Engineer: Which surface does this binder cover? The target is acylphosphatase from Balneolaceae, and the chain may be only one domain of it. The binder is a helical minibinder of 94 residues.
Target sequence: MAVQIKHYRITGRVQGVGFRYFTTKKAEALNLNGWVKNMPDGSVEVMLSGEGESIEEMLKHLREGPRSARVDKIIEISTTDKPEKFDDFSVRR
Starting binder sequence: SLKEIIELLENNKISKKSIDKSYKIVDKYFKKYPDPELMDLLEDILDYLEWIIDPEERKKFQKFLKKRYGITPSEYAKILIEKLKKLVELIEKQ

The two are predicted to dock like this:
Amino acid sequence: MAVQIKHYRITGRVQGVGFRYFTTKKAEALNLNGWVKNMPDGSVEVMLSGEGESIEEMLKHLREGPRSARVDKIIEISTTDKPEKFDDFSVRR
Amino acid sequence: SLKEIIELLENNKISKKSIDKSYKIVDKYFKKYPDPELMDLLEDILDYLEWIIDPEERKKFQKFLKKRYGITPSEYAKILIEKLKKLVELIEKQ
Repeated sequence: MAVQIKHYRITGRVQGVGFRYFTTKKAEALNLNGWVKNMPDGSVEVMLSGEGESIEEMLKHLREGPRSARVDKIIEISTTDKPEKFDDFSVRR
Repeated sequence: SLKEIIELLENNKISKKSIDKSYKIVDKYFKKYPDPELMDLLEDILDYLEWIIDPEERKKFQKFLKKRYGITPSEYAKILIEKLKKLVELIEKQ
């Protein structure tokens, strides 16, 4: 099975609501690597590395978000980082 | 201790050194108190420090806060301080 790498920008009320913790726990459960990062414009960026089916399931979780969040849009970002290798899932700053 | 981070924020003593010290303090607390609410708040505080010290990131953050919530970064920091003080009180009562 081929490892995919996908980069997303998530908008809405997604900072200060436990989104990074939620994302980390779901990524671990789905055996996805990468990172999650709060951006100063209020959005959250997520890098996902793993199986395509796991990434698709992760997107369902991200669209729902934790109880306090409101996810407005999930936008796929074209990235020059794509051959980067990941061996864990972390909160990046 | 977490009180050192509160002091840093209250006195606006933000530098690369104080940010590095804050990382060490936060990492110690994550290992000792793996509480999701505390972890999320401490991550928000680290983000604030990183954004304020970088002029370009600071401008984006100022614009966002003003447009979305009508507040300044200084007002945002006060909210973080009050939240952290409350959590420190709860930890000390246990």

Analyst: It covers a mixed patch. Target Q15, G16 and G18 form a loop that leads into a short helical stretch, F19 to Y21. Beside them lie strand residues N38, M39 and G42, the loop residues P40 and D41, and R93 near the chain's end. So the patch offers positive charge at R20 and R93, exposed backbone around the glycines, and a nonpolar spot at P40.

In the starting binder, helix 3 faces the charged side: D40, D44 and D47 form salt bridges with target R20, and E43 forms one with target R93. W51, also on helix 3, packs against target N38, M39 and P40. Helix 4 brings E57, K60 and F61 to target P40, and F64 to target D41 and G42. Every structure and every binding effect discussed here is computed, not measured.

Engineer: Trial 1 takes one of those helix 3 acids. If you tried D40H in the binder, what outcome for binding would you anticipate?

Analyst: A predicted decline, so the starting design remains the baseline. D40 pairs with target R20 through a salt bridge, and its backbone also hydrogen-bonds to that arginine. The model gives no dependable placement for H40, so its new contacts can't be read. A likely reason is charge: histidine is at best weakly positive, a poor replacement for an acid facing arginine.

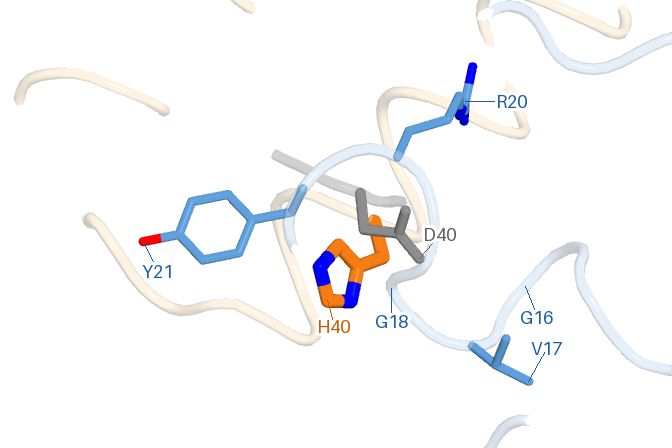
Close-up of D40H in the binder, with the old side chain gray, the new one orange, and target G16, V17, G18, R20 and Y21 blue. Throughout, dashed lines are the polar contacts of just the one model drawn; the discussion ignores those that don't recur across predictions.

Engineer: Trial 2 moves to helix 4. Does F64N help or hurt?

Analyst: Neither, by prediction, and the baseline stays. F64 packs against target D41 and G42; N64 keeps only the D41 contact. Elsewhere, binder R68 gains a hydrogen bond to the backbone of target G12 and no longer sits close to target R70, a like charge. Those changes may offset the smaller contact at position 64.

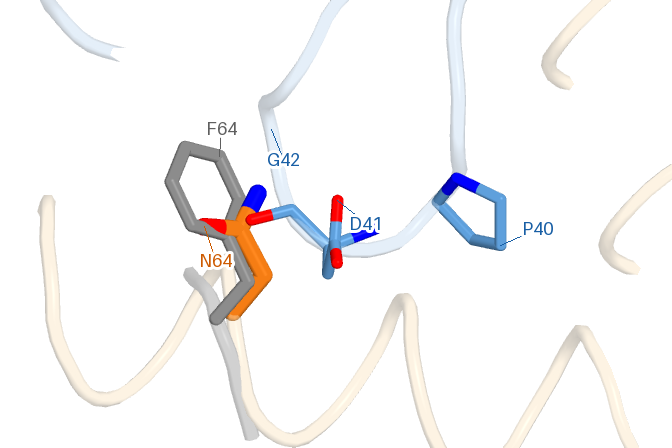
Close-up of F64N in the binder, with target P40, D41 and G42.

Engineer: Trial 3 makes four edits: Y23P on helix 2, P36R and E43S on helix 3, and R68Y on helix 4. With respect to the target, does this variant bind more tightly than the baseline?

Analyst: No; binding is predicted to be weaker, and the baseline is kept. Before the edits, Y23 packs on target R93, P36 on target Y21, and E43 on target R20 and V91 while forming a salt bridge with R93. R68 sits near target R70, with like charges facing each other. The variant's pose is too uncertain to show what replaces any of this. Losing the acid at 43 could contribute, as could proline within a helix, but the trial can't separate the four.

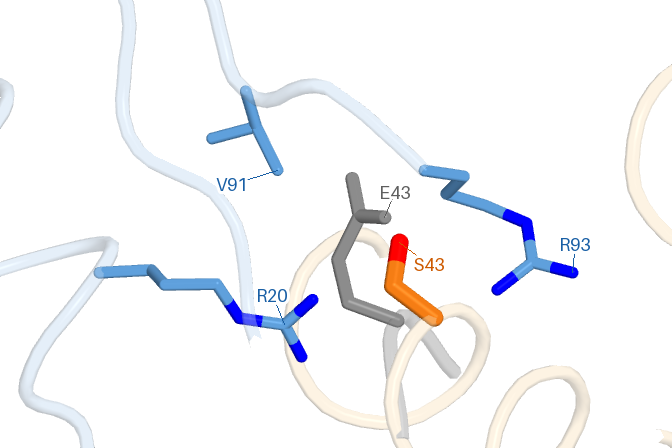
Close-up of E43S in the binder, with target R20, V91 and R93.

Engineer: Trial 4 pairs K60S with F64L on helix 4. How would binding to the target shift if the binder took on both?

Analyst: It would likely weaken, so the baseline is unchanged. K60 packs on target P40, and F64 covers target D41 and G42. The new side chains have no reliable modelled position. Both are smaller than the ones they replace, so reduced coverage is a plausible reason, though neither edit can be blamed alone.

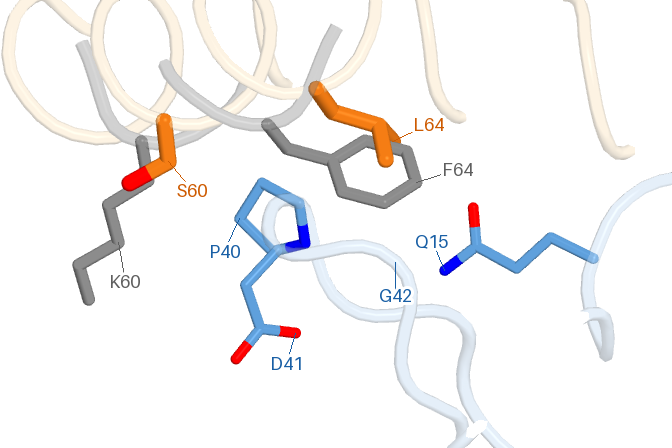
Close-up of F64L and K60S in the binder, with target Q15, P40, D41 and G42.

Engineer: Trial 5 combines E43F and W51S on helix 3 with F61L and R68D on helix 4. Is the effect on affinity positive, negative or null?

Analyst: Negative, as predicted, and the baseline holds. The set removes E43's salt bridge with target R93, W51's broad packing on target N38, M39 and P40, and F61's aromatic contact with P40. R68D also reverses a charge near target R70. With no trustworthy pose for the variant, its new contacts stay unknown. Swapping an acid for a nonpolar ring and a large ring for a small polar group probably suits this surface poorly, but the shares can't be divided.

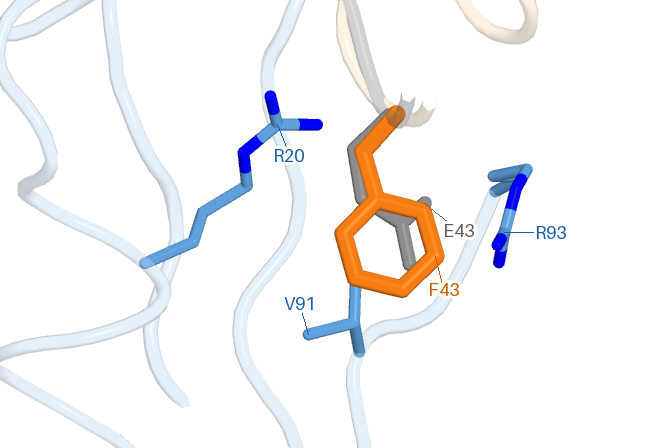
Close-up of E43F in the binder, the variant laid onto the earlier design's pose, with target R20, V91 and R93.

Engineer: Trial 6 is P36I with D44N, both on helix 3. What outcome for binding would you anticipate?

Analyst: Essentially no change is predicted, and the baseline stays. I36 still packs on target Y21, as P36 does. D44's salt bridge with target R20 becomes a hydrogen bond from N44, while D40's backbone loses its own hydrogen bond to R20. Asparagine gives up the charge but remains polar, which may be why the pair is tolerated.

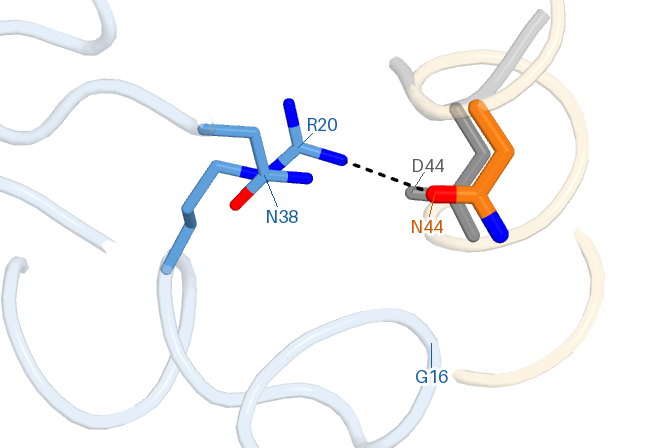
Close-up of D44N in the binder, with target G16, R20 and N38.

Engineer: Trial 7 puts two nonpolar residues on helix 4, E57L and K60V. Do they help or hurt?

Analyst: They help, by prediction, and both edits enter the baseline. E57 and K60 each pack on target P40. L57 keeps that contact, and V60 touches both P40 and D41. Nonpolar side chains suit a proline surface, a reasonable explanation for the pair though not for either edit alone. One apparent cost is that binder R68 now sits near target R13, another like charge.

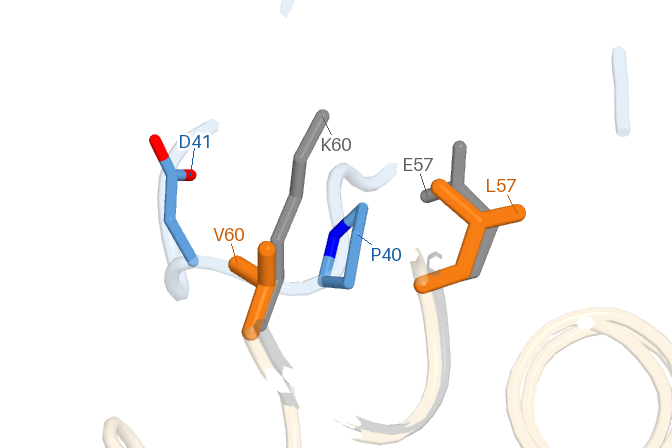
Close-up of K60V and E57L in the binder, with target P40 and D41.

Engineer: Trial 8 is a single edit on helix 3, Y48K. With respect to the target, does it bind more tightly than the baseline?

Analyst: Yes, it is predicted to bind more tightly, and K48 is carried forward. Y48 has no steady contact with the target, whereas K48 hydrogen-bonds to target Q15. Nearby, D44 exchanges its salt bridge with target R20 for packing on G16 and a hydrogen bond to that glycine's backbone. D40 now packs on R20, E43 leaves V91, and R68 moves away from R13. The new polar contact at Q15 is the simplest explanation.

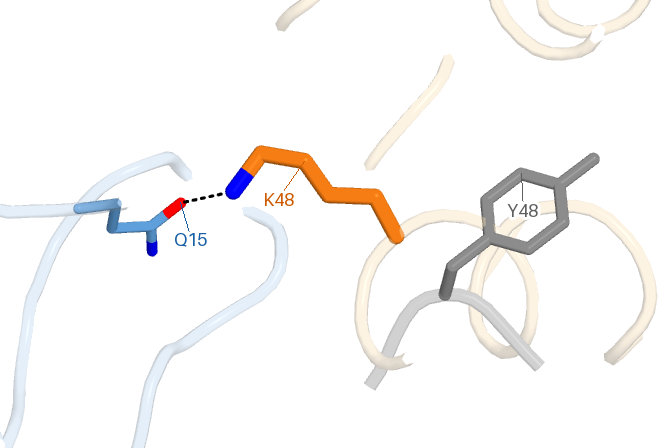
Close-up of Y48K in the binder, with target Q15.

Engineer: Trial 9 tries M39F on helix 3 and F61I on helix 4. How would binding to the target shift?

Analyst: It would probably weaken by a large margin, so neither edit is kept. M39 has no steady target contact, and F39 only grazes target R93. F61 packs on target P40, but I61 hardly reaches it. L57 also loses P40, and D47 loses its hydrogen bond to target N38. Replacing an aromatic ring with a smaller side chain at 61 may have opened the P40 contact, though M39F could share the blame.

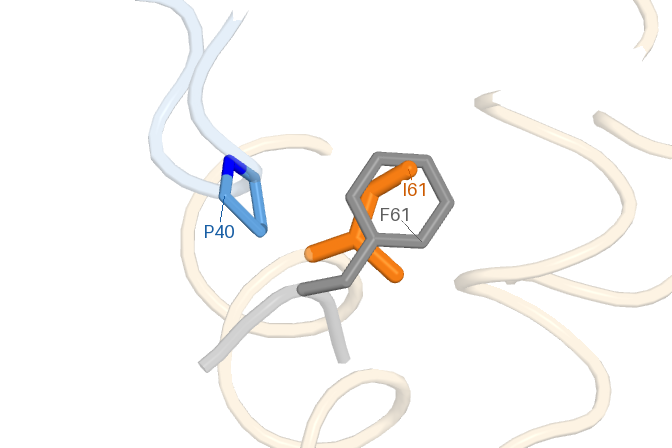
Close-up of F61I in the binder, with target P40.

Engineer: Trial 10 joins P36G on helix 3 with F64Y on helix 4. Is the effect on affinity positive, negative or null?

Analyst: Positive, by prediction, and both edits join the baseline. G36 keeps only a faint contact with target Y21, where P36 packs. Y64 stays on target D41 and G42 as F64 does, and binder L41 now packs on target V17. Tyrosine preserves the aromatic ring and adds a polar group, which may suit D41's surroundings, but the contacts don't show which edit matters.

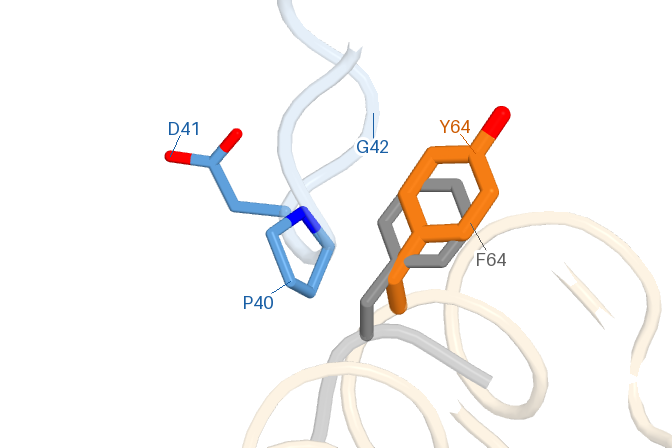
Close-up of F64Y in the binder, with target P40, D41 and G42.

Engineer: Trial 11 shortens an acid on helix 3 with E43D and trims a ring on helix 4 with F61L. What outcome for binding would you anticipate?

Analyst: A predicted decline, and the baseline is unchanged. D43 keeps E43's salt bridge with target R93 and even adds one with R20. L61, however, only brushes target P40, where F61 packs. The weaker nonpolar contact may outweigh the extra charge pairing, though the two edits were not separated.

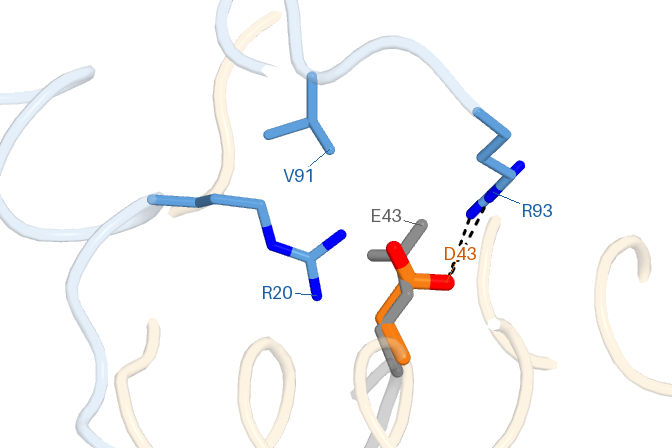
Close-up of E43D in the binder, with target R20, V91 and R93.

Engineer: Trial 12 has four edits: D27E on helix 2, M39I on helix 3, V60K on helix 4, and L90K on helix 5. Does the set help or hurt?

Analyst: It helps, by prediction, and all four enter the baseline, which returns position 60 to lysine. The contacts don't clearly explain why. D27 gives up its salt bridge with target R93, and E43 loses one there too, while binder D20 gains one. K60 still packs on target P40 but leaves D41. D40 swaps its packing on target Y21 for a hydrogen bond to the backbone of G18, and L41 leaves V17. K16 now sits near R93, like charge to like. Residues 39 and 90 have no steady target contact before or after.

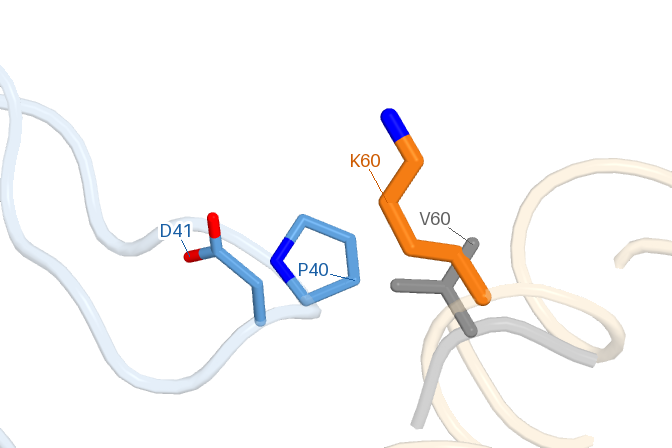
Close-up of V60K in the binder, with target P40 and D41.

Engineer: Trial 13 changes two helix 3 positions, L41N and K48A. With respect to the target, does this variant bind more tightly than the baseline?

Analyst: No; binding is predicted to be much weaker, and the baseline stays. L41 packs on target G16, while N41 merely skims G16 and G18. K48's hydrogen bond to target Q15 vanishes, since alanine's side chain has no polar group to make it. D44 regains a salt bridge with target R20, and D40 trades its G18 hydrogen bond for contacts with Y21, yet the prediction still falls. The two losses can't be weighed separately.

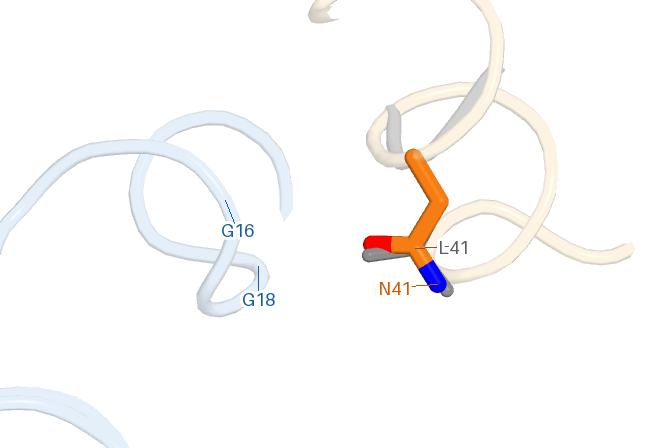
Close-up of L41N in the binder, with target G16 and G18.

Engineer: Trial 14 removes two acids from helix 3, with D40G and E50L. How would binding to the target shift?

Analyst: It would likely weaken, and by a lot, so the baseline is kept. D40 forms a salt bridge with target R20, packs on G18 and R20, and hydrogen-bonds to the G18 backbone; its own backbone also bonds to R20. G40 keeps no steady contact. E50's salt bridge with target R93 disappears with L50, D20 loses R93 as well, and K60 leaves P40. Losing two negative charges opposite arginines is a probable cause, shared between the edits.

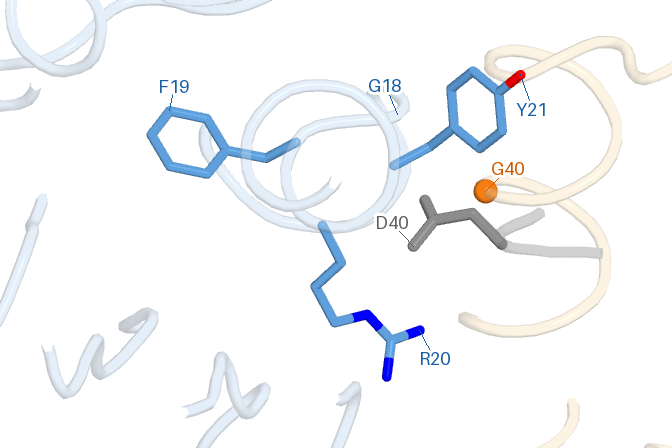
Close-up of D40G in the binder, with target G18, F19, R20 and Y21.

Engineer: Trial 15 edits I39F and E50I on helix 3, and L57E and F61A on helix 4. Is the effect on affinity positive, negative or null?

Analyst: Negative, and strongly so by prediction; the baseline stands. E50 loses its salt bridge with target R93 on becoming I50. E57 still packs on target P40, but A61 scarcely meets it. F39, like I39, has no steady contact. E27 and E43 pick up salt bridges with R93 and L41 packs on V17, while D20 loses R93 and D40 loses its G18 hydrogen bond. The small side chain at 61 and the missing acid at 50 are both plausible causes, but neither is isolated.

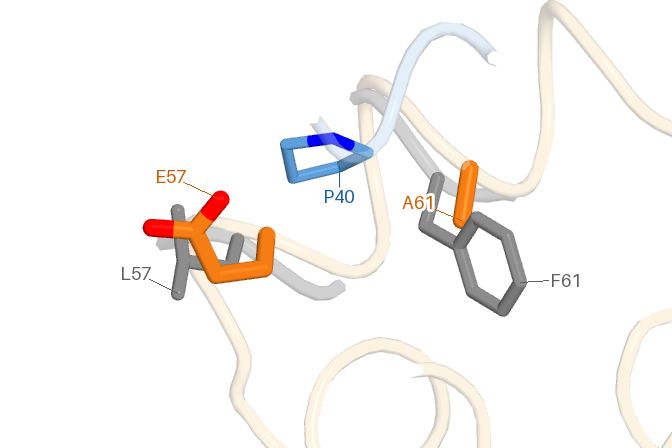
Close-up of L57E and F61A in the binder, with target P40.

Engineer: Trial 16 makes Y23F on helix 2, D40N on helix 3, and K60R and F61L on helix 4. What outcome for binding would you anticipate?

Analyst: A large predicted decline, so none of the four is kept. F23 packs on target R93 just as Y23 does. N40 packs on target G18 and Y21 and hydrogen-bonds to the backbones of R20 and Y21, but without a charge it can't keep D40's salt bridge with R20. D44 gains one there instead. R60 and L61 both touch target P40 only lightly. Lost charge at 40 and thinner packing at P40 may each contribute.

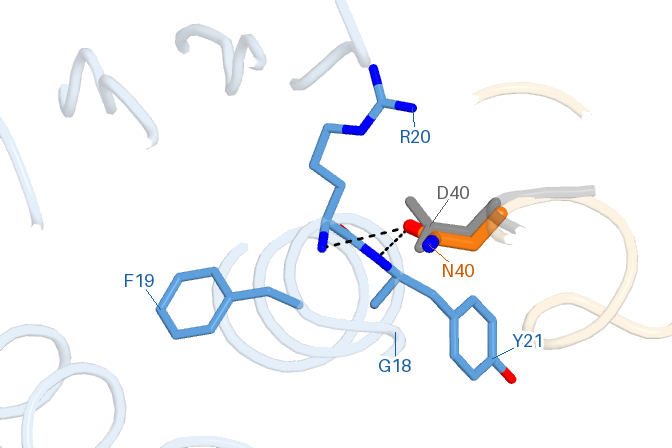
Close-up of D40N in the binder, with target G18, F19, R20 and Y21.

Engineer: Trial 17 is D47Q alone, on helix 3. Does it help or hurt?

Analyst: Neither, by prediction, and D47 stays in the baseline. D47 forms a salt bridge with target R20 and a hydrogen bond to N38. Q47 keeps only a hydrogen bond to R20. D40 shifts its side-chain hydrogen bonding from the G18 backbone to those of F19 and Y21 and packs on Y21, while D20 loses R93. The rearranged polar contacts may roughly balance the lost charge.

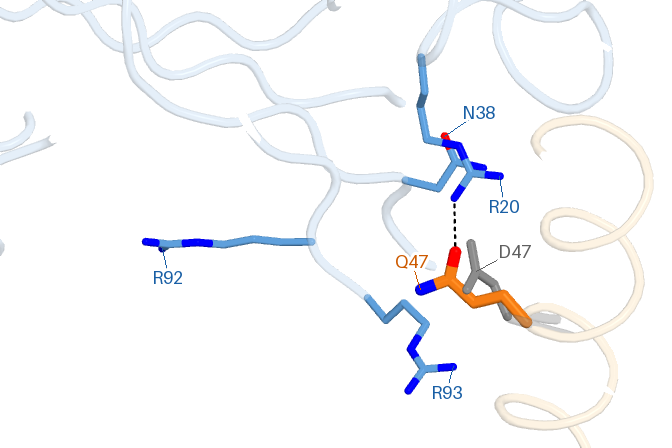
Close-up of D47Q in the binder, with target R20, N38, R92 and R93.

Engineer: Which design is best overall, and how does it compare with the start?

Analyst: The baseline set in trial 12 is the best. It is predicted to bind far better than the starting design, and its modelled interface is confident. It differs from the start by D27E, P36G, M39I, Y48K, E57L, F64Y and L90K.
Final binder sequence: SLKEIIELLENNKISKKSIDKSYKIVEKYFKKYPDGELIDLLEDILDKLEWIIDPELRKKFQKYLKKRYGITPSEYAKILIEKLKKLVEKIEKQ

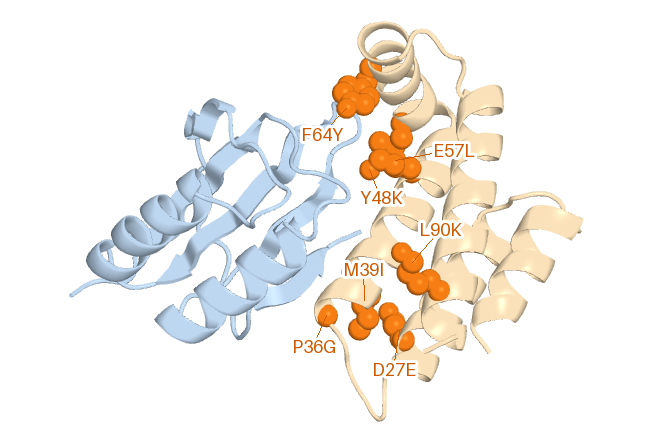
The whole final complex, with the target pale blue, the binder pale orange, and the side chains that differ from the start shown as orange spheres.

Engineer: What does this target want from a binder?

Analyst: The predictions favor acids on helix 3 facing the target's arginines. D40 is the clearest case: histidine alone lowers the prediction, and glycine and asparagine appear only in variants that fall far. E50 opposite target R93 looks similar, though both of its replacements came with other edits. Not every acid is equally sensitive: D47Q alone changes little, and D44N is tolerated alongside P36I.

At target P40, the predictions favor a nonpolar, preferably aromatic surface. Leucine, isoleucine and alanine at 61 all appear in weaker variants, always with companions, so keeping F61 is sensible but not proven. W51 has the broadest packing there, and its one replacement was also bundled. L57 arrived in a favorable pair. Position 60 is less settled, since both valine and lysine appear in improved designs.

Near target D41 and G42, an aromatic at 64 fits well; tyrosine came in with a gain, yet asparagine alone cost little. By the glycine loop, K48 has the best-isolated support, through target Q15, and L41 offers nonpolar contact with G16.

What to avoid, then, is stripping acids away from target R20 and R93, shrinking the side chains over P40, or putting a polar residue at 41, with the caution that this last edit was tested only together with the loss of K48.